# Nanobody design against AGAP007650-PA

The target is AGAP007650-PA, a mosquito (Culicidae) protein; the sequence used may be a single domain of it.

Target sequence: MVLKASDEGKMMESNGFHTVGIGSSARKALLSALEDKRLVVGLASAVRSLAANPELYNFCFLAPFDDHGESGSHMQEVLLEAFCLEHDIYIIRVDSADKLSRLVQSPVVASCALVRKLPPKMLRRMSSAFRRSESILIEHCELYWDEPHKPVIKLPEK

The binder, a 126-residue nanobody, is numbered sequentially rather than by an antibody scheme.

Starting sequence: QVQLQESGGGLVAAGGSLRLSCAASGNLDDILYIGWYRQAPGKERELVASISIAGSPNYADSVKGRFTISRDNAKNTVYLAMASLKPEDTAVYYCAARRMRKYSSSSSSGEKNDYWGQGTQVTVSS

Computed backbone of the complex, before any changes:
């Protein structure tokens, strides 16, 4: 039986786990990566980074684009998604570019945040809460790995 | 390669308890979840419980509330604590593990486990 993503990221409390939302896990991963300077923010920067060193990254957070912009932004999104699929980088769709921008402290609206992996040495030094949040994100992405239309997660406002 | 070794099976009276262990060895980096399946005589193999890398347990309805799955990451071991055992729980119990889909090429959709143990017999007497 394939494990489904828990409803809104919840985990059963009967085994000593607390309810943890998928949006809360995304927030923790983004804030940690921001603090550690492991973020590439913005679609163009993300495409360049993936083209140069795709092996460094594990998550690509992607928010809806404002299509009032140039058609080049749509093409860059397609290219970004193709790079992520080719290099087995998890795409995590989020509900709002404004929320994403606030979380990563971007002065301009950003629809994309690319997250660099932690080396194993540093990962062992992270809190158990951080490691749990990252595992929740991986489980989510794995549940929907074959889905052509990935679910959109709701980010916290702040 | 991953090897899975079950232990802890045996004969127990109805209402009793057992704890099964599944020791995992080899390259575990790409394992998404490890779980327990059982097969009673003349029946299809069925999922009993599984636990994901995030620690999320999942249980079959028939064992919910009576069985608990847990994981000890330091020992790479998954446990199935079985309480309030009933004669219908009699079966061979298998440990199984599934790899992350991102590492699985050309897998068909649906639930597929990549590795299986040899099984351990649980017999619940009335």
């Amino acid at each position: 039986m394939v494990l489904k993503a828990s409803d809104e990221g919840k985990m059963m409390e009967s085994n000593g786990f607390h309810t943890v939302g998928i949006g809360s896990s995304a927030r923790k991963a983004l804030l940690s990566a921001l603090e550690d300077k492991r973020l590439v923010v913005g679609l163009a920067s993300a495409v360049r980074s993936l083209a140069a060193n795709p092996e460094l990254y594990n998550f690509c957070f992607l928010a809806p684009f404002d299509d009032h912009g140039e058609s080049g932004s749509h093409m860059q999104e397609v290219l970004l998604e193709a790079f992520c699929l080719e290099h087995d980088i998890y795409i995590i769709r989020v509900d709002s570019a404004d929320k994403l921008s606030r979380l990563v402290q971007s002065p301009v609206v950003a629809s994309c945040a690319l997250v660099r992996k932690l080396p194993p040495k540093m990962l062992r030094r992270m809190s158990s809460a951080f490691r749990r949040s990252e595992s929740i994100l991986i489980e989510h992405c794995e549940l929907y790995w074959d889905e052509p239309h990935k679910p959109v997660i709701k980010l916290p406002e702040k | 390669q991953v090897q899975l070794q079950e232990s802890g099976g045996g004969l127990v009276a109805a209402g009793g308890s057992l704890r099964l262990s599944c020791a995992a060895s080899g390259n575990l980096d790409d394992i998404l979840y490890i779980g327990w399946y059982r097969q009673a005589p003349g029946k299809e193999r069925e999922l009993v419980a599984s636990i994901s890398i995030a620690g999320s347990p999942n249980y079959a309805d028939s064992v919910k509330g009576r069985f608990t799955i847990s994981r000890d990451n330091a020992k790479n071991t998954v446990y199935l604590a079985m309480a309030s055992l009933k004669p219908e729980d009699t079966a061979v119990y298998y440990c199984a593990a599934r790899r992350m889909r991102k590492y699985s090429s050309s897998s068909s959709s649906g639930e597929k486990n990549d590795y299986w143990g040899q099984g351990t017999q649980v017999t619940v007497s009335s």

The site is a target helix bearing Ser135, Ile136, Ile138, Glu139 and Glu142, flanked by Asp88, Tyr90, Trp145 and Asp146. The nanobody's CDR2 lies along the helix, CDR1 touches it, and CDR3 reaches the flanking residues. Every structure and binding effect here is computed, not measured.

Each design is compared with the working design, the best so far, initially the starting sequence.

## S52R/G55V

S52R/G55V, in CDR2, is predicted to weaken binding greatly. The binder's Ser52 originally hydrogen-bonds to the target's Glu139, while Gly55 grazes the target's Phe17. The variant cannot be placed reliably. Crowding by larger side chains is plausible, but neither change is tested alone.

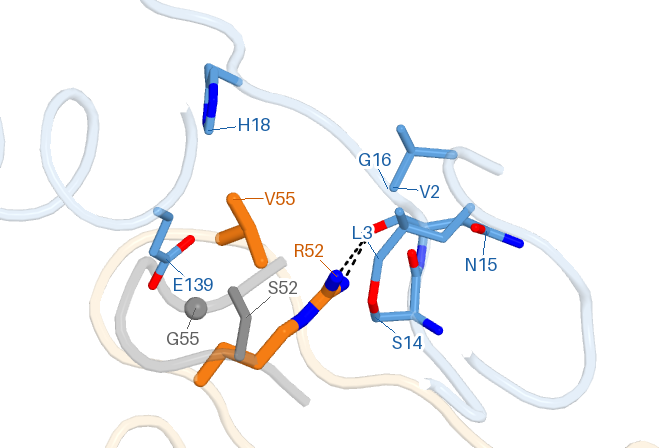
S52R/G55V near the target's Asn15, His18 and Glu139, with old side chains gray, new ones orange and target residues blue. Each close-up shows one of several predicted models, with close polar atoms joined by dashes; the text goes by what most predictions agree on, which may be fewer bonds.

## S56T/P57L/S109G

The predicted effect of S56T/P57L/S109G is positive. In CDR2, Ser56 only brushes the target's Glu139, whereas Thr56 hydrogen-bonds to it, and the binder's Ala54 now touches it too. Leu57 loses proline's faint contacts, and Gly109 in CDR3 skims the target's Asp146. The new hydrogen bond may explain the gain, though the changes are not separated. All three enter the working design.

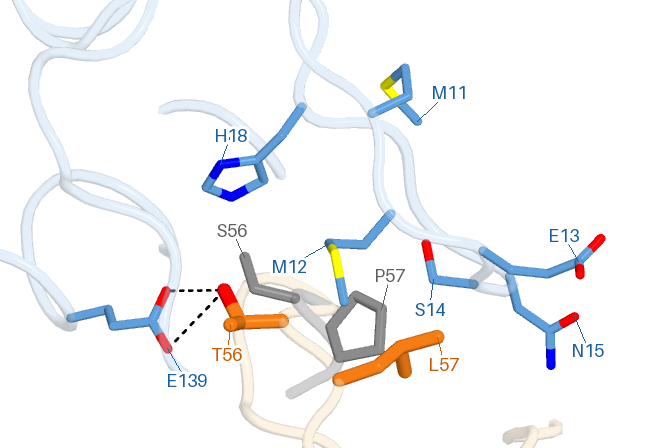
S56T/P57L with the target's Met11, Asn15 and Glu139.

## G55Y/K102N

G55Y/K102N is predicted to diminish binding. Tyr55 makes only glancing contact with the target's Arg132. In CDR3, Lys102 lies against the target's Asp88, Tyr90 and Trp145; the shorter Asn102 keeps Tyr90 and hydrogen-bonds to the Asp88 backbone, but loses Trp145. The binder's Arg101 gains a salt bridge to Glu142, while Ile53 and Met100 lose helix contacts. Either change could be responsible.

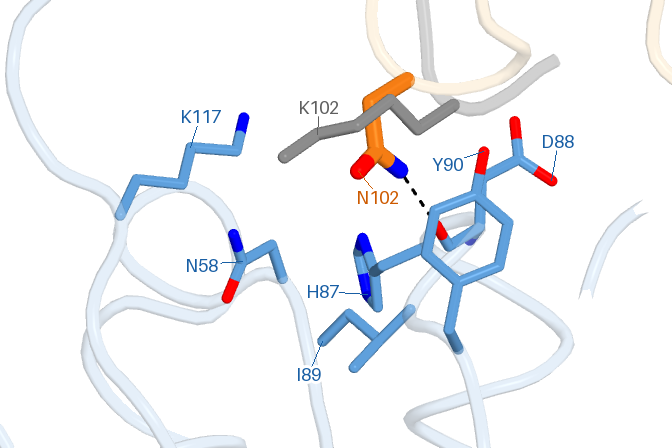
K102N by the target's Asp88 and Tyr90, with the old binder superposed on the new pose.

## L32F/E111D

L32F/E111D is inferior by the score. In CDR1, Leu32 rests on the target's Glu142, and Phe32 extends to Glu139 too. Asp111 in CDR3 grazes the target's Val2, where glutamate had no lasting contact. The added contacts do not explain the decline.

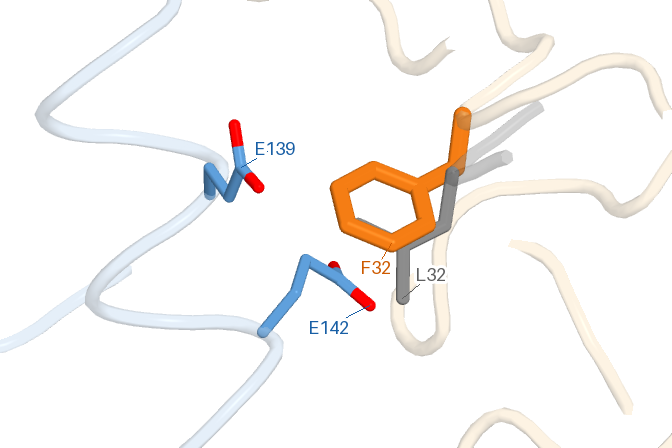
L32F beside the target's Glu139 and Glu142.

## N58Y

N58Y is predicted to be neutral. The binder's Asn58, in CDR2, has no stable partner, whereas tyrosine leans on the target's Lys10. The nanobody moves a little, also gaining contacts with the target's Leu3, Met11 and Glu139. More contact need not mean a better design, and the change is dropped.

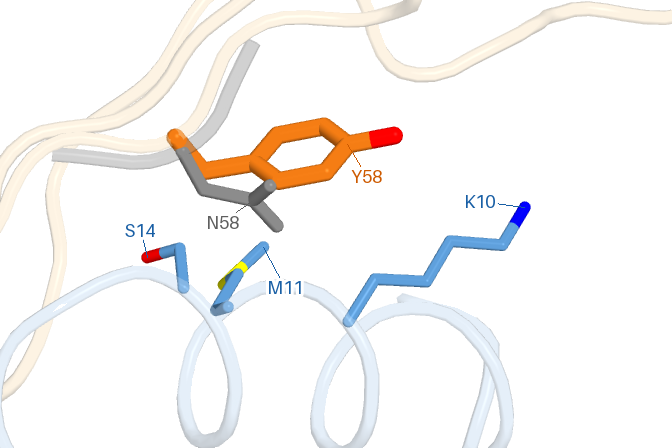
N58Y near the target's Lys10, Met11 and Ser14, with the old binder overlaid on the new pose.

## S52D/A54R/R101I

The predicted effect of S52D/A54R/R101I is strongly negative. No dependable pose emerges, so only the old contacts guide us. Aspartate replaces a serine bonded to the target's Glu139, risking charge repulsion. Arginine replaces an alanine nestled against the helix, and isoleucine cannot reproduce Arg101's salt bridge to the target's Asp146. Any of these might be costly.

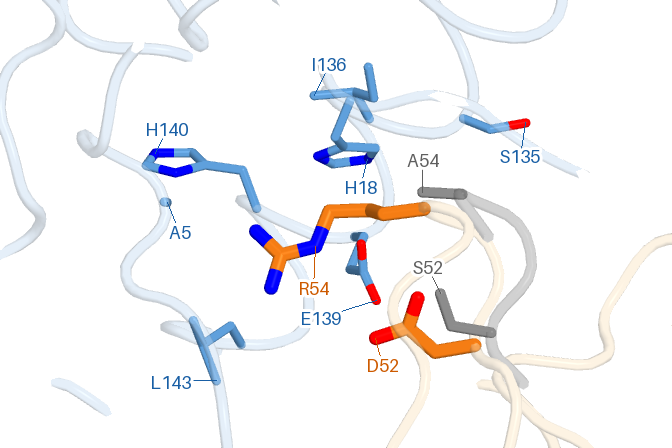
A54R and S52D near the target's Ser135, Ile136 and Glu139, with the variant placed on the earlier pose.

## K102I

K102I alone is predicted to be highly deleterious. The binder's lysine contacts the target's Asp88, Tyr90 and Trp145, but with isoleucine the complex cannot be modelled with confidence. A long, flexible, positive side chain probably suits these acidic and aromatic neighbours better than a branched hydrocarbon.

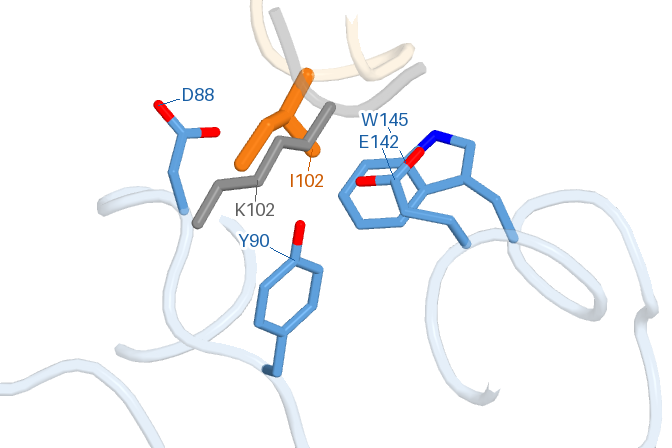
K102I among the target's Asp88, Tyr90, Glu142 and Trp145, with the variant placed on the earlier pose.

## N58T/R101K

N58T/R101K is predicted to strengthen binding. Thr58 gains contact with the target's Val2. Lys101 preserves arginine's interactions with the target: a backbone hydrogen bond to Glu142, packing against Trp145 and a salt bridge with Asp146. Lysine thus appears to fill the same role, though the gain cannot be assigned to either change. Both join the working design.

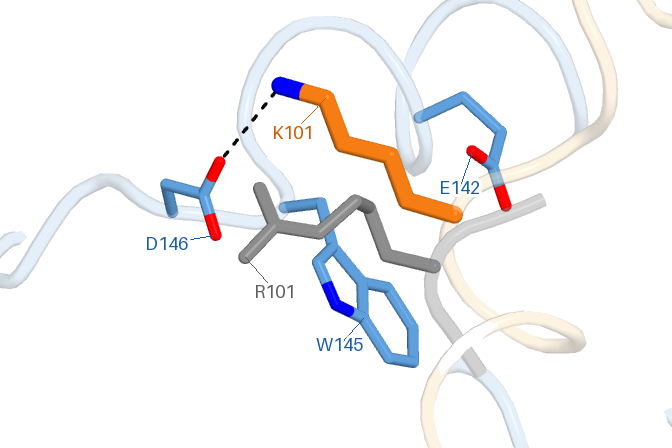
R101K with the target's Glu142, Trp145 and Asp146.

## D29N/Y33P/A54G

D29N/Y33P/A54G is far inferior by the score. In CDR1, Asn29 loses a faint contact with the target's Pro120, and Pro33 gives up tyrosine's contacts with Met1 and Leu3. Gly54 forms a backbone hydrogen bond to the target's Glu139 but lacks alanine's packing against Ser135, Ile136 and Glu139. The binder's Thr56 also loses its hydrogen bond. A looser hold on the helix, or proline distorting CDR1, could be the cause.

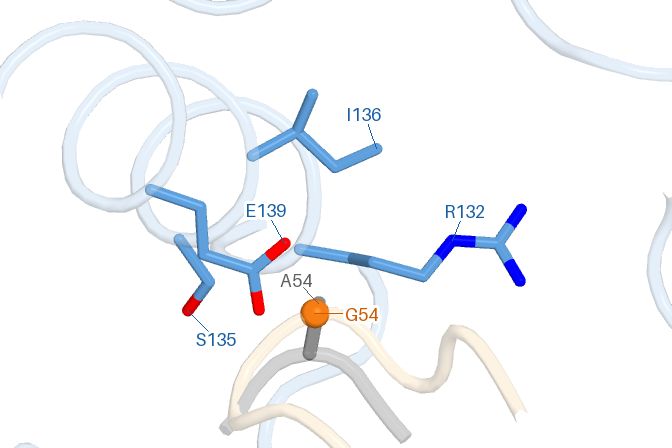
A54G against the target's Arg132, Ser135, Ile136 and Glu139.

## S52N

S52N is predicted to diminish binding sharply. Like serine, asparagine hydrogen-bonds to the target's Glu139, but the nanobody adopts a different pose. Together with the arginine and aspartate variants, this suggests that position 52 needs a very small hydrogen-bond donor.

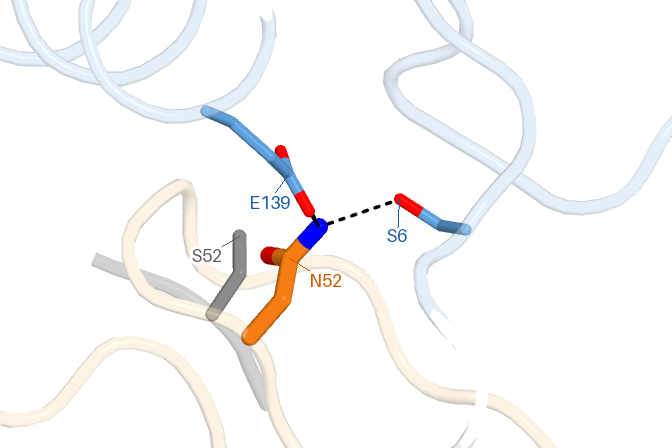
S52N with the target's Ser6 and Glu139.

## R98E

R98E has essentially no predicted effect. Arg98 in CDR3 has no persistent target contact, while glutamate touches the target's Leu3. The binder's Ala54 and Thr58 gain contacts with Arg132 and Ala5, respectively. Tolerance of a charge reversal suggests this position matters little, and arginine stays.

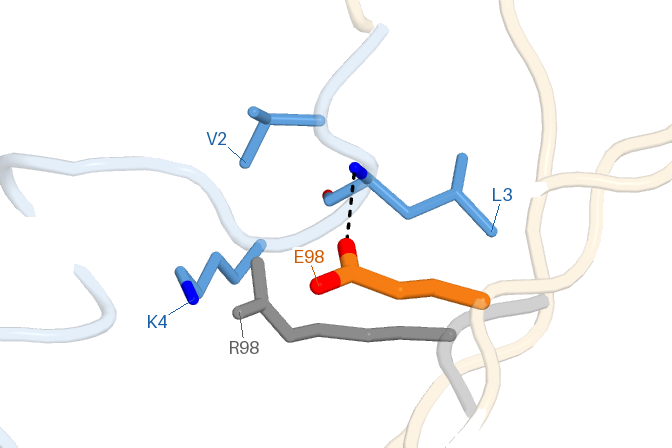
R98E near the target's Val2, Leu3 and Lys4.

## A54Q

A54Q is predicted to weaken binding substantially. Glutamine keeps alanine's contacts with the target's Ser135, Ile136 and Glu139, and the backbones of binder residues 53 and 54 gain hydrogen bonds to Glu139. These contacts do not account for the loss. With glycine and arginine also in poorer designs, the space may fit a methyl group best.

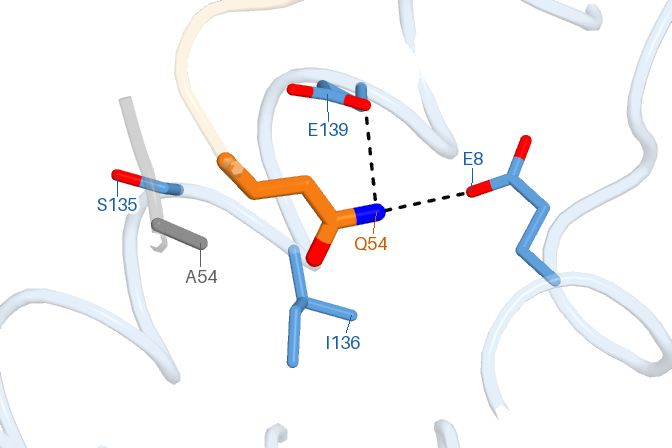
A54Q with the target's Ser135, Ile136 and Glu139.

## K101Y/K102N

For K101Y/K102N, the predicted effect is negative. The nanobody binds in another arrangement: Tyr101 hydrogen-bonds to the target's Glu134 and sits among its Asn58, Lys117, Leu118, Leu123 and Ile138, while Asn102 makes a backbone hydrogen bond to Lys117. The lysines' contacts with Asp88, Tyr90, Glu142, Trp145 and Asp146 disappear. Removing their positive charges probably unseats CDR3 from this acidic patch.

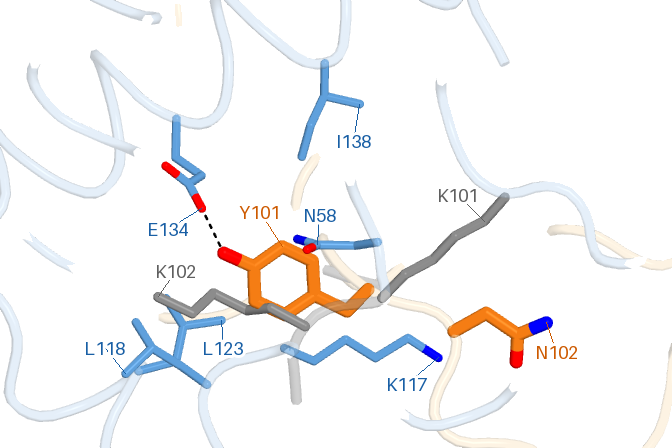
K101Y/K102N near the target's Lys117, Leu118 and Glu134, with the old binder superposed on the new pose.

## Y33A

Y33A is predicted to boost binding. Tyrosine lies against the target's Met1 and Leu3, whereas alanine has no lasting contact and the nanobody settles differently. Removing the ring may allow a better fit, although the contacts do not show how. The earlier proline also removed the ring, but constrains the backbone and came with other changes. Ala33 enters the working design.

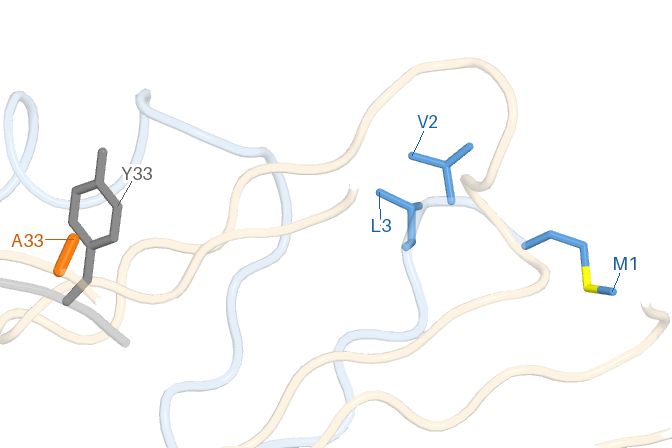
Y33A by the target's Met1, Val2 and Leu3.

## T56S/K101R/D114Y

T56S/K101R/D114Y is predicted to be strongly deleterious. Ser56 merely brushes the target's Glu139, losing threonine's hydrogen bond, and the binder's Leu57 leaves the target's Ala5. Arg101 retains lysine's interactions, and neither residue at CDR3 position 114 engages the target. The lost hydrogen bond is a likely contributor, though it is not isolated.

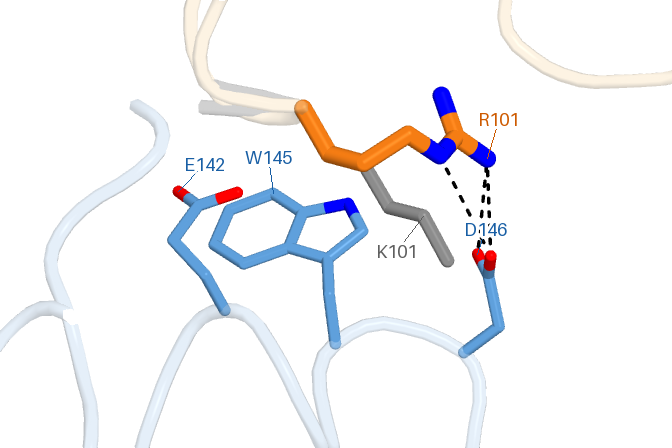
K101R with the target's Glu142, Trp145 and Asp146.

## K102Y/G109N

K102Y/G109N is much inferior by the score. Tyr102 contacts the target's Asn58, Asp88 and Tyr90 and hydrogen-bonds to Lys117, but gives up Trp145 and the hydrogen bonds to Asp88 and Glu142. Asn109 loses glycine's slight contact with Asp146, and the binder's Leu57 again leaves Ala5. The result fits a preference for lysine at 102, although Asn109 may contribute.

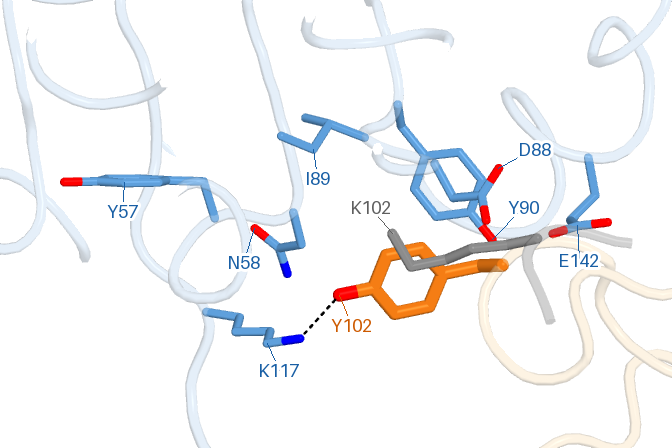
K102Y among the target's Asn58, Asp88, Tyr90 and Lys117.

## I53L/T58N/S107G

I53L/T58N/S107G is predicted to weaken binding. Leu53 touches the target's Ser135 and Ile138, as isoleucine does. Neither residue at binder position 58 has a stable contact here, and Gly107 in CDR3 loses a marginal one with the target's Asp146. The binder's Leu57 also slips off Ala5. These small differences leave the cause unclear.

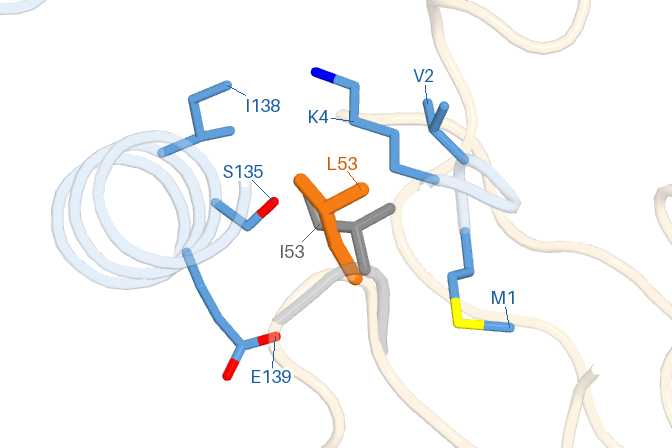
I53L with the target's Ser135, Ile138 and Glu139.

## L32T

The predicted effect of L32T is markedly negative. Threonine still touches the target's Glu142, but the nanobody moves, with its Leu57 losing Ala5 and its Lys102 gaining packing against Asp88. Since phenylalanine also appeared in a poorer design, leucine's particular size and nonpolar shape may help seat CDR1.

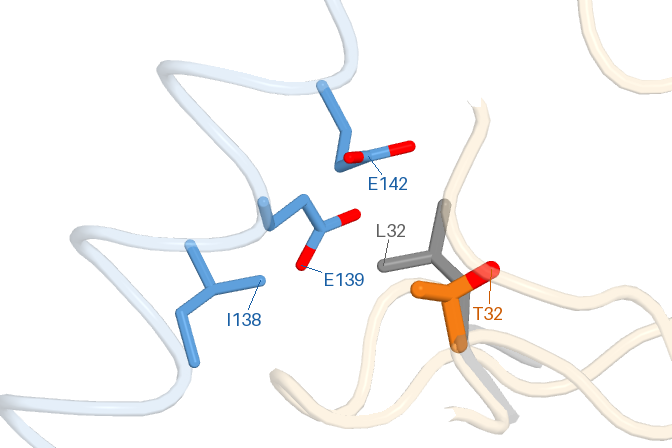
L32T beside the target's Ile138, Glu139 and Glu142.

## The final design

The best design combines Y33A/S56T/P57L/N58T/R101K/S109G. It is far superior to the start by the score, and its interface is modelled with confidence.

Final sequence: QVQLQESGGGLVAAGGSLRLSCAASGNLDDILAIGWYRQAPGKERELVASISIAGTLTYADSVKGRFTISRDNAKNTVYLAMASLKPEDTAVYYCAARRMKKYSSSSSGGEKNDYWGQGTQVTVSS

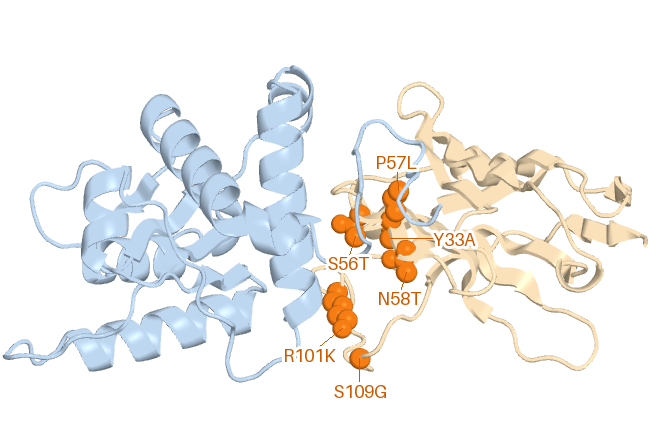
The final complex, with the target pale blue, the binder pale orange and side chains that differ from the start as orange spheres.

## What this target wants from a binder

Along the target helix, the predictions favor compact CDR2 side chains: Ser52 and Thr56 hydrogen-bonding to Glu139, and Ala54 fitting against Ser135, Ile136 and Glu139. Nonpolar binder residues complete this surface, with Ile53 on Ser135 and Ile138, Met100 on Ile138 and Glu142, Leu32 on Glu142, and Leu57 on Ala5.

In CDR3 they favor long, positive side chains. Lys101 pairs with the target's Asp146, Lys102 reaches the Asp88 backbone and Tyr90, and both lie against Trp145.

The predictions argue against enlarging binder positions 52 or 54, replacing Leu32 or Lys102, or removing the charge at 101, and they prefer alanine to tyrosine at 33. Extra contacts toward the target's N-terminus, as with Tyr58 or Glu98, bring no predicted benefit.